The target was a transcriptional regulator of the IclR family from Vibrio, possibly just one domain of it. The site spanned a helical stretch, a neighbouring strand and the loop between them. The binder was an antibody Fv with a heavy chain (HC) and a light chain (LC).

Target sequence: MRSQVGDRLPLAATGVGKALMLDMPKMEWQRLISNQTILDVEQMMNRMDQYAKGGYSFDLEDNDDLVRCVAVPIRNKNGNIIAAISVTSIKDYMDDQRMKELIPIIQSYSEEISKQLN

Starting design: VH: EVQLVESGGDLVKPGGSLKLSCAASGFTFRIAIMSWVRQTPDKRLEWVATIYPRSLVIYYPDTVKGRFTISRDNAKNTLYLQMSSLKSEDTAMYYCTRSTFDIRRLSFIMEYWGQGTSVTVSS VL: NIMMTQSPSSLAVSAGEKVTMNCKSSQSLLNSGNGVNFLAWYQQKPGQSPKLLIYWASTRASGVPDRFTGSGSGTDFTLTISSVQTEDLAVYYCHQQYSWSSWTFGGGTKLEIK

Predicted structure:
């Protein structure tokens, strides 16, 4: 467990947190990532670039050895990130292939949510 | 009410080509996981192709890979199956199907089937 | 590919009788993390397309009568019809979606009413 403010997990340590960060400047990514526990900062910065281009994020057991997560941002009518949605499962089921397959599925749900908000 | 209406089935010779269509209505087509499933004359059901929302993920069994192409037009709510190099074993009733994905259970549910369109490959 | 084997291939019963049919997969269909089995049952009446009866091994689809019960876990699954009606004349198929890249069906069980 890696709470930062109150009982929340560190923003850059979770799939949901990384999805909320996608539109931030790279300097903010650097700042938030540099205070994480054992993650390689350069590797995570490279992942954030891929995530921002793709509109998703992964939790590859960064916070829990048994758990993986795929997350995507929810955007309002102005294109601003206001929330994120995610799916989580044990790594034995959530293999690399399933994680990639989930991206377009969850993005489609995020788009439907955004339409309902507007 | 969900409706899936297939069309384009025909009698074709081996080596020929055929394009099937499926008109969909009564649901949000663009987020649906769409598939083709065929039923051969011996009543066996065989999955043929699946296409995800946004057409970025597509799967085929080895039996049709390289010969069949699934595609979708989300603006027209239409699913397609382009078949080429047809063989006699491709003779079947072809069904258009819709699956939803349950996020909490991480599960597909293939709930709705069209009435099918018949393809016969014979010399 | 996950092989799906159904038994028996056919059976005939009188209306009102209990029917049990089986489906076996070549590997587990269970996600042990959430307890879900990715197994569905379909009913296909003569001249009709398949209709979803059961999903997640034991959940009845909307509008499916209580006489249809799905059970089992892992590799062994059962569809039970507690009191067969004449309209239950159909072929019943099991189907797995555990593999997201290769979906397979059982060979079917044909139910006839005497």
């Amino acid at each position: 467990m890696r709470s930062q403010v109150g009982d929340r997990l560190p923003l850059a340590a979770t799939g949901v947190g990384k999805a909320l960060m996608l539109d931030m400047p790279k300097m903010e990514w650097q700042r938030l990532i540099s205070n994480q526990t054992i993650l390689d900062v350069e590797q995570m910065m490279n992942r954030m670039d891929q995530y921002a281009k793709g509109g998703y994020s992964f939790d590859l057991e960064d916070n829990d050895d048994l758990v993986r997560c795929v997350a995507v941002p929810i955007r309002n009518k102005n294109g601003n990130i206001i929330a994120a949605i995610s799916v989580t499962s044990i790594k034995d089921y959530m293999d690399d292939q399933r994680m990639k397959e989930l991206i377009p599925i969850i993005q489609s749900y995020s788009e439907e949510i955004s339409k309902q908000l507007n | 009410e969900v409706q899936l209406v297939e069309s384009g089935g025909d009698l074709v010779k081996p080596g020929g080509s055929l394009k099937l269509s499926c008109a969909a209505s009564g649901f949000t087509f663009r987020i649906a996981i769409m598939s083709w499933v065929r039923q051969t004359p011996d009543k066996r059901l065989e999955w043929v192709a699946t296409i995800y929302p946004r057409s970025l993920v597509i799967y085929y069994p080895d039996t049709v890979k390289g010969r069949f192409t699934i595609s979708r037009d989300n603006a027209k709510n239409t699913l397609y199956l382009q078949m080429s190099s047809l063989k006699s074993e491709d003779t079947a009733m072809y069904y258009c199907t819709r699956s939803t994905f349950d996020i909490r259970r991480l599960s597909f549910i293939m709930e709705y089937w069209g009435q099918g369109t018949s393809v016969t490959v014979s010399s | 590919n996950i092989m799906m084997t159904q038994s028996p291939s056919s059976l005939a019963v009188s209306a009102g009788e209990k029917v049990t049919m089986n489906c076996k997969s070549s590997q587990s269909l269970l996600n042990s993390g959430n307890g879900v089995n990715f197994l569905a049952w379909y009913q296909q009446k003569p001249g009709q397309s398949p209709k979803l009866l059961i999903y997640w091994a034991s959940t009845r689809a909307s509008g499916v009568p209580d006489r249809f019960t799905g059970s089992g876990s892992g590799t062994d699954f059962t569809l039970t019809i507690s009191s067969v009606q004449t309209e239950d004349l159909a072929v019943y198929y099991c189907h797995q979606q555990y593999s997201w890249s290769s979906w397979t069906f059982g060979g079917g069980t044909k139910l006839e009413i005497k």

Numbering runs sequentially along each chain; residues marked HC or LC are the antibody's, and unmarked ones are the target's. The strand ran from Ile85 to Ile90, the loop carried Tyr93, and the helical stretch ran from Gln97 to Lys115. All structures and binding effects here were predicted by computer, and none was measured. Each round altered the best design so far, called the template.

## Round 1: HC 106

With HC L106V, predicted binding was stronger, and the variant became the template. In CDR-H3, HC Leu106 had rested against Val87, Ser89 and Tyr93, with a backbone hydrogen bond to Tyr93. Valine kept all but the Ser89 contact, while HC Arg30 lost its salt bridge to Glu111. A compact side chain may have fitted better here, though the contacts showed no clear gain.

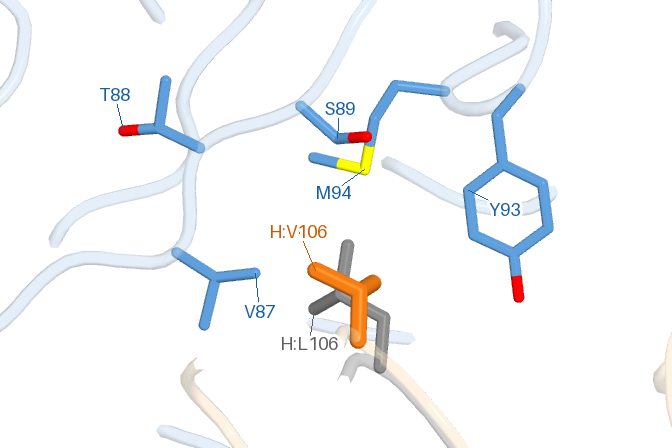
HC L106V beside Val87, Ser89 and Tyr93, with the old side chain gray, the new one orange and target residues blue. Throughout, dashed lines are the polar contacts of just the one model drawn; some don't hold up in repeat predictions, and the text doesn't count them.

## Round 2: HC 59 and 106

HC Y59V/V106S ranked level with the template and was not kept. Valine gave up the hydrogen bonds from HC Tyr59, in CDR-H2, to Gln97 and Glu101. HC Ser106 retained only the backbone bond to Tyr93. New packing of HC Ile33 and HC Pro53 on Ile105, and the restored bridge to Glu111, may have compensated.

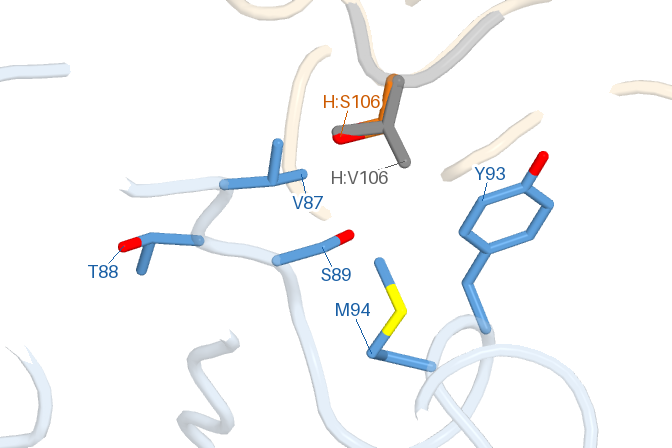
HC V106S near Val87, Ser89 and Tyr93.

## Round 3: HC 57 and LC 38

HC V57I with LC F38Y scored above the template, and both changes were carried forward. HC Ile57 lay against Glu101 as valine had, and LC Tyr38, in CDR-L1, met Tyr93 as phenylalanine had. With the partners unchanged, the contacts did not explain the gain, and neither change could be credited alone.

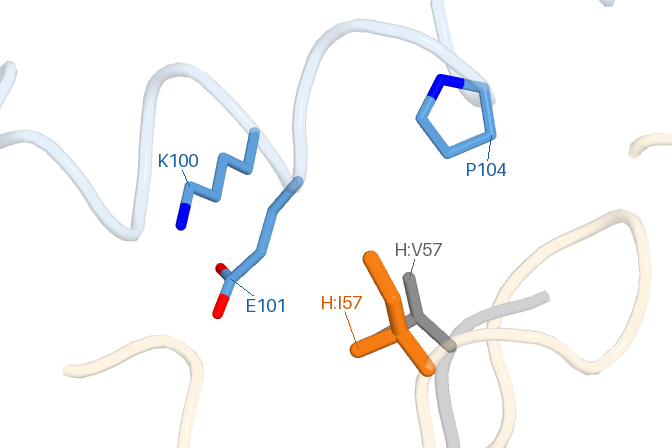
HC V57I near Lys100, Glu101 and Pro104.

## Round 4: HC 30, 52 and 53

HC R30K/Y52R/P53V ranked far lower and was discarded. The model could not place this variant confidently. In the template, HC Arg30 had paired with Glu111 and Glu112, HC Tyr52 had contacted Glu101 and Ile105, and HC Pro53 had grazed the helix. Putting a charge beside hydrophobic Ile105, or removing a loop-stiffening proline, could have been responsible.

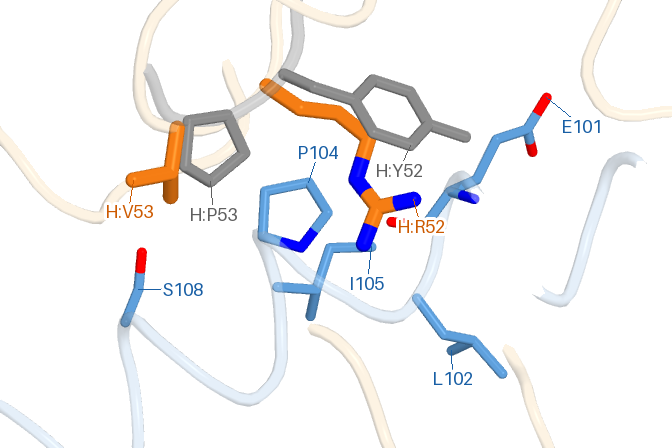
HC Y52R/P53V, laid onto the template's pose, near Glu101, Pro104, Ile105 and Ser108.

## Round 5: HC 103

HC I103N was predicted to diminish binding, so the template stayed. In CDR-H3, HC Ile103 had nestled against Val87 on the strand and Tyr109 on the helix. Asparagine only brushed Ser86 and Val87. A small polar amide was probably a poor match for this greasy surface.

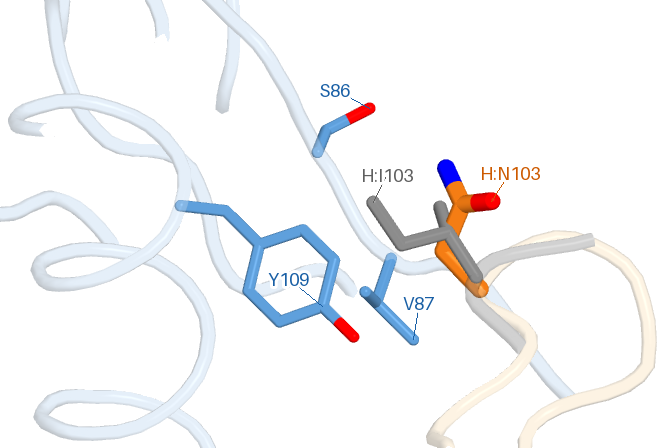
HC I103N near Ser86, Val87 and Tyr109.

## Round 6: LC 38 and 98

LC Y38I/Y98N scored far below the template and was dropped. Both tyrosines had pressed against Tyr93. LC Ile38 had no stable contact, and LC Asn98, in CDR-L3, kept only a backbone hydrogen bond to Arg98. LC Asn31 also lost its hydrogen bond to Ser89. Stripping the aromatic surroundings from Tyr93 likely hurt, though each change's share was unknown.

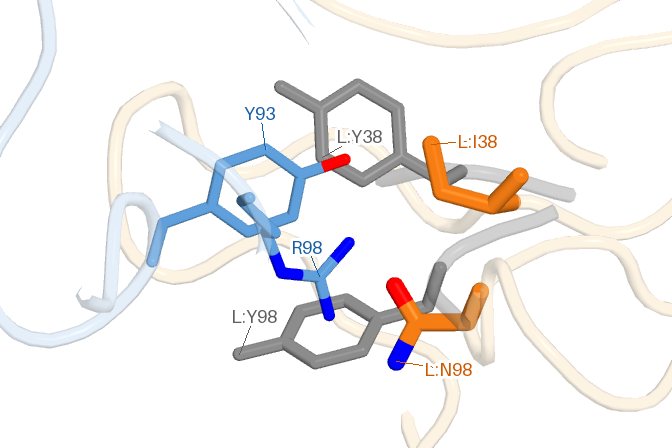
LC Y38I/Y98N near Tyr93 and Arg98.

## Round 7: LC 38

LC Y38W was less likely to bind, by the model, and was set aside. Tryptophan still packed against Tyr93 and added a hydrogen bond to it, while HC Val106 reached Leu102. These contacts did not account for the decline; perhaps the larger ring was awkward to accommodate.

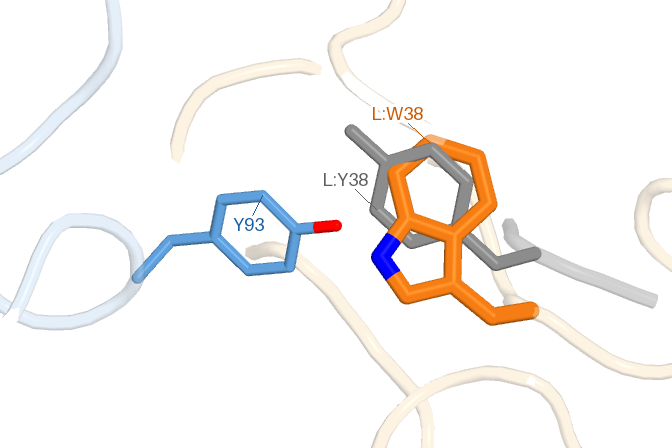
LC Y38W beside Tyr93.

## Round 8: HC 103

HC I103F was predicted to boost binding and entered the template. Phenylalanine preserved isoleucine's contacts with Val87 and Tyr109 and extended to Ile85 and Ile106. Filling this hydrophobic space between strand and helix apparently outweighed the losses: hydrogen bonds from HC Tyr52 to Glu101 and from the HC Phe101 backbone to Tyr109, and LC Trp100's packing on Tyr93.

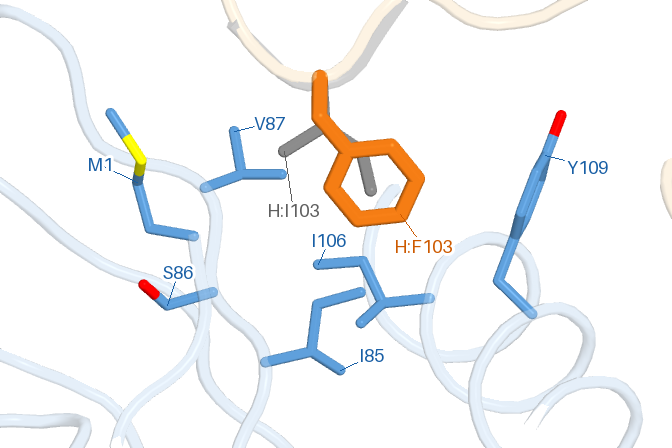
HC I103F among Ile85, Val87, Ile106 and Tyr109.

## Round 9: HC 106

HC V106Y ranked lower, and valine was retained. Tyrosine kept valine's partners, spread onto Thr88 and Ser89, and hydrogen-bonded to the Thr88 backbone. However, HC Phe103 lost Ile85 and LC Asn31 lost its bond to Ser89. As with leucine, extra bulk here seemed unhelpful, possibly because it displaced neighbours.

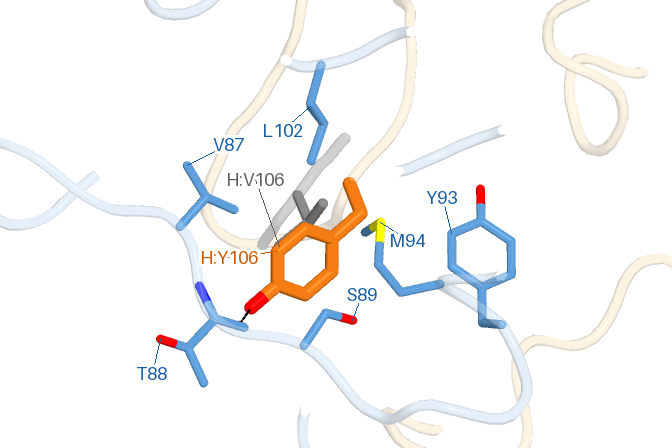
HC V106Y near Val87, Thr88, Ser89 and Tyr93.

## Round 10: HC 30 and LC 31

For HC R30K with LC N31D, predicted binding was weaker, and neither was adopted. Lysine, like arginine, paired with Glu112 near the like-charged Lys115, but no longer packed against Lys115. LC Asp31 reproduced asparagine's contacts with Ser89 and Tyr93, while HC Ile57 lost Pro104. Partly burying a new negative charge may have been costly, but the contacts left the cause unclear.

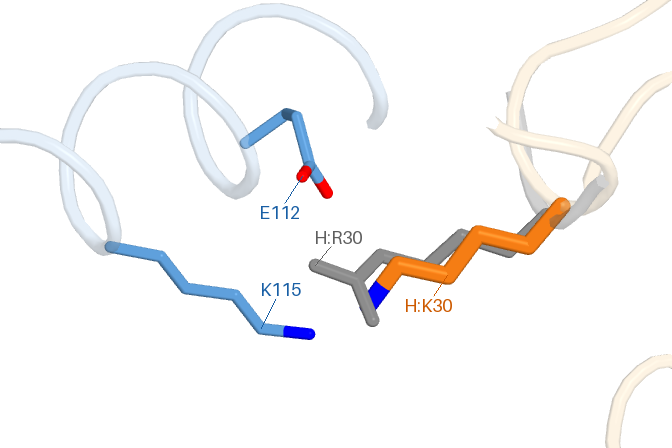
HC R30K near Glu112 and Lys115.

## Round 11: HC 103 and 108, LC 31

HC F103Y/F108V with LC N31R scored far below the template, which stood. HC Tyr103 merely skimmed Val87, plausibly because its hydroxyl was unwelcome in the hydrophobic recess. HC Val108 lost phenylalanine's hold on Ile105. LC Arg31 traded the Ser89 hydrogen bond for a salt bridge to Asp95, but approached the positive Arg98. Any of these could have contributed.

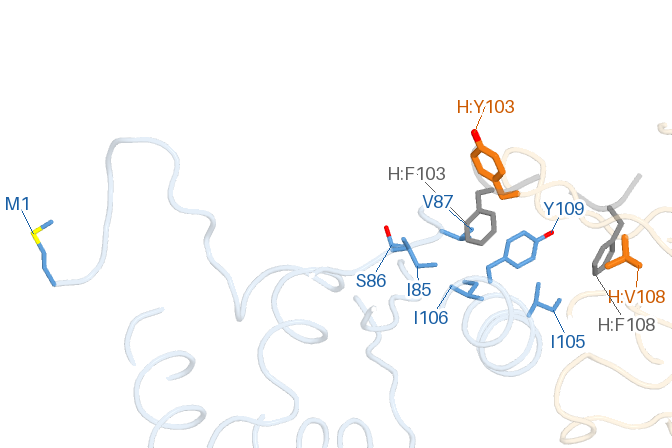
HC F103Y/F108V near Ile85, Val87, Ile105, Ile106 and Tyr109.

## Round 12: LC 100

LC W100I left predicted binding about the same and was not taken up. The CDR-L3 tryptophan had covered Arg98, Glu101 and Leu102, whereas isoleucine hardly reached Glu101. HC Val106 and HC Phe108 picked up Leu102, which may have made the large ring dispensable.

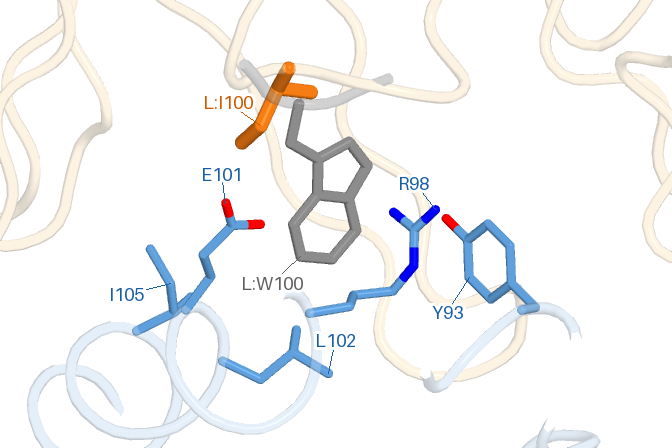
LC W100I near Arg98, Glu101 and Leu102.

## Round 13: HC 33, 52 and 54

HC I33V/Y52F/R54N ranked higher and became the template. HC Val33 lightly touched Ile105, where isoleucine had made no lasting contact. HC Phe52 stayed on Glu101 and Ile105, shedding a hydroxyl that no longer bonded to the target. HC Asn54 exchanged arginine's links to Gln107 and Glu111 for packing on Pro104. Elsewhere, HC Val106 gained Leu102 and LC Trp100 gained Ile105. Closer packing along the helix may explain the gain, but no change was isolated.

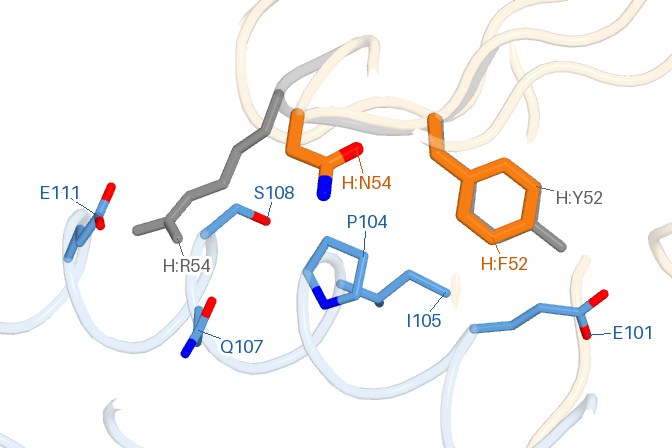
HC Y52F/R54N near Glu101, Pro104, Ile105, Gln107 and Glu111.

## Round 14: HC 101 and 106, LC 38

HC F101I/V106T with LC Y38M was less likely to bind, by the model, and was passed over. HC Phe101 had spanned Val87, Leu102, Ile105 and Tyr109; isoleucine reached only Ile105 and Tyr109. HC Thr106 and LC Met38 kept their predecessors' partners. Reduced coverage at HC 101 was the most visible suspect, although added polarity at HC 106 or the missing ring at LC 38 could also have mattered.

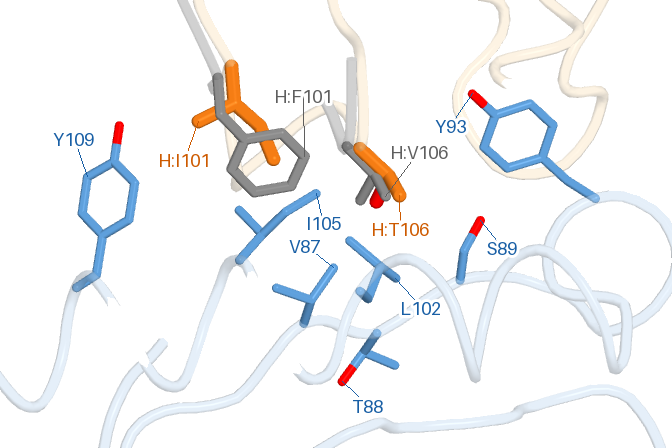
HC F101I/V106T near Val87, Tyr93, Leu102, Ile105 and Tyr109.

## Round 15: HC 30

HC R30V scored on a par with the template, which was kept. Valine simply leaned on Glu112, giving up the CDR-H1 arginine's salt bridges to Glu111 and Glu112 but escaping repulsion from Lys115. Those effects may have cancelled, or the bridges may have been worth little.

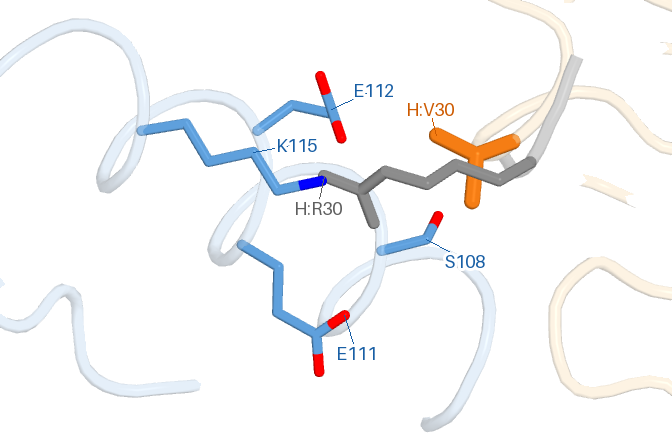
HC R30V near Glu111, Glu112 and Lys115.

## The resulting design

The best design came from round 13 and carried HC I33V/Y52F/R54N/V57I/I103F/L106V with LC F38Y. It ranked far above the start, with a confidently modelled interface.

Final sequence: VH: EVQLVESGGDLVKPGGSLKLSCAASGFTFRIAVMSWVRQTPDKRLEWVATIFPNSLIIYYPDTVKGRFTISRDNAKNTLYLQMSSLKSEDTAMYYCTRSTFDFRRVSFIMEYWGQGTSVTVSS VL: NIMMTQSPSSLAVSAGEKVTMNCKSSQSLLNSGNGVNYLAWYQQKPGQSPKLLIYWASTRASGVPDRFTGSGSGTDFTLTISSVQTEDLAVYYCHQQYSWSSWTFGGGTKLEIK

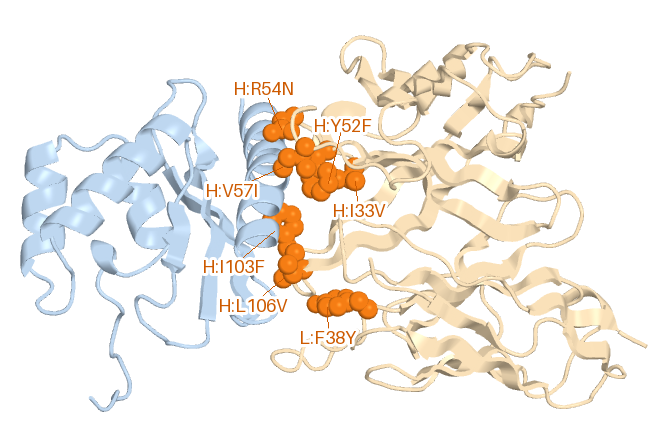
The whole final complex, with the target pale blue, the binder pale orange and side chains differing from the start as orange spheres.

## What this target wants

The predictions favored hydrophobic packing between strand and helix. The clearest preferences were phenylalanine at HC 103, against Ile85, Val87, Ile106 and Tyr109, and compact valine at HC 106, beside Val87 and Tyr93. Less directly, combined changes supported aromatic rings at HC 52, 101 and 108 around Ile105, tyrosines at LC 38 and 98 around Tyr93, and neutral asparagine at LC 31 beside Ser89.

The model disfavored a polar side chain at HC 103, bulk at HC 106, tryptophan at LC 38 and removing both tyrosines around Tyr93. HC 30 and LC 100 tolerated smaller hydrophobic residues. Extra hydrogen bonds or salt bridges did not reliably strengthen predicted binding, and a close nonpolar fit appeared to matter more.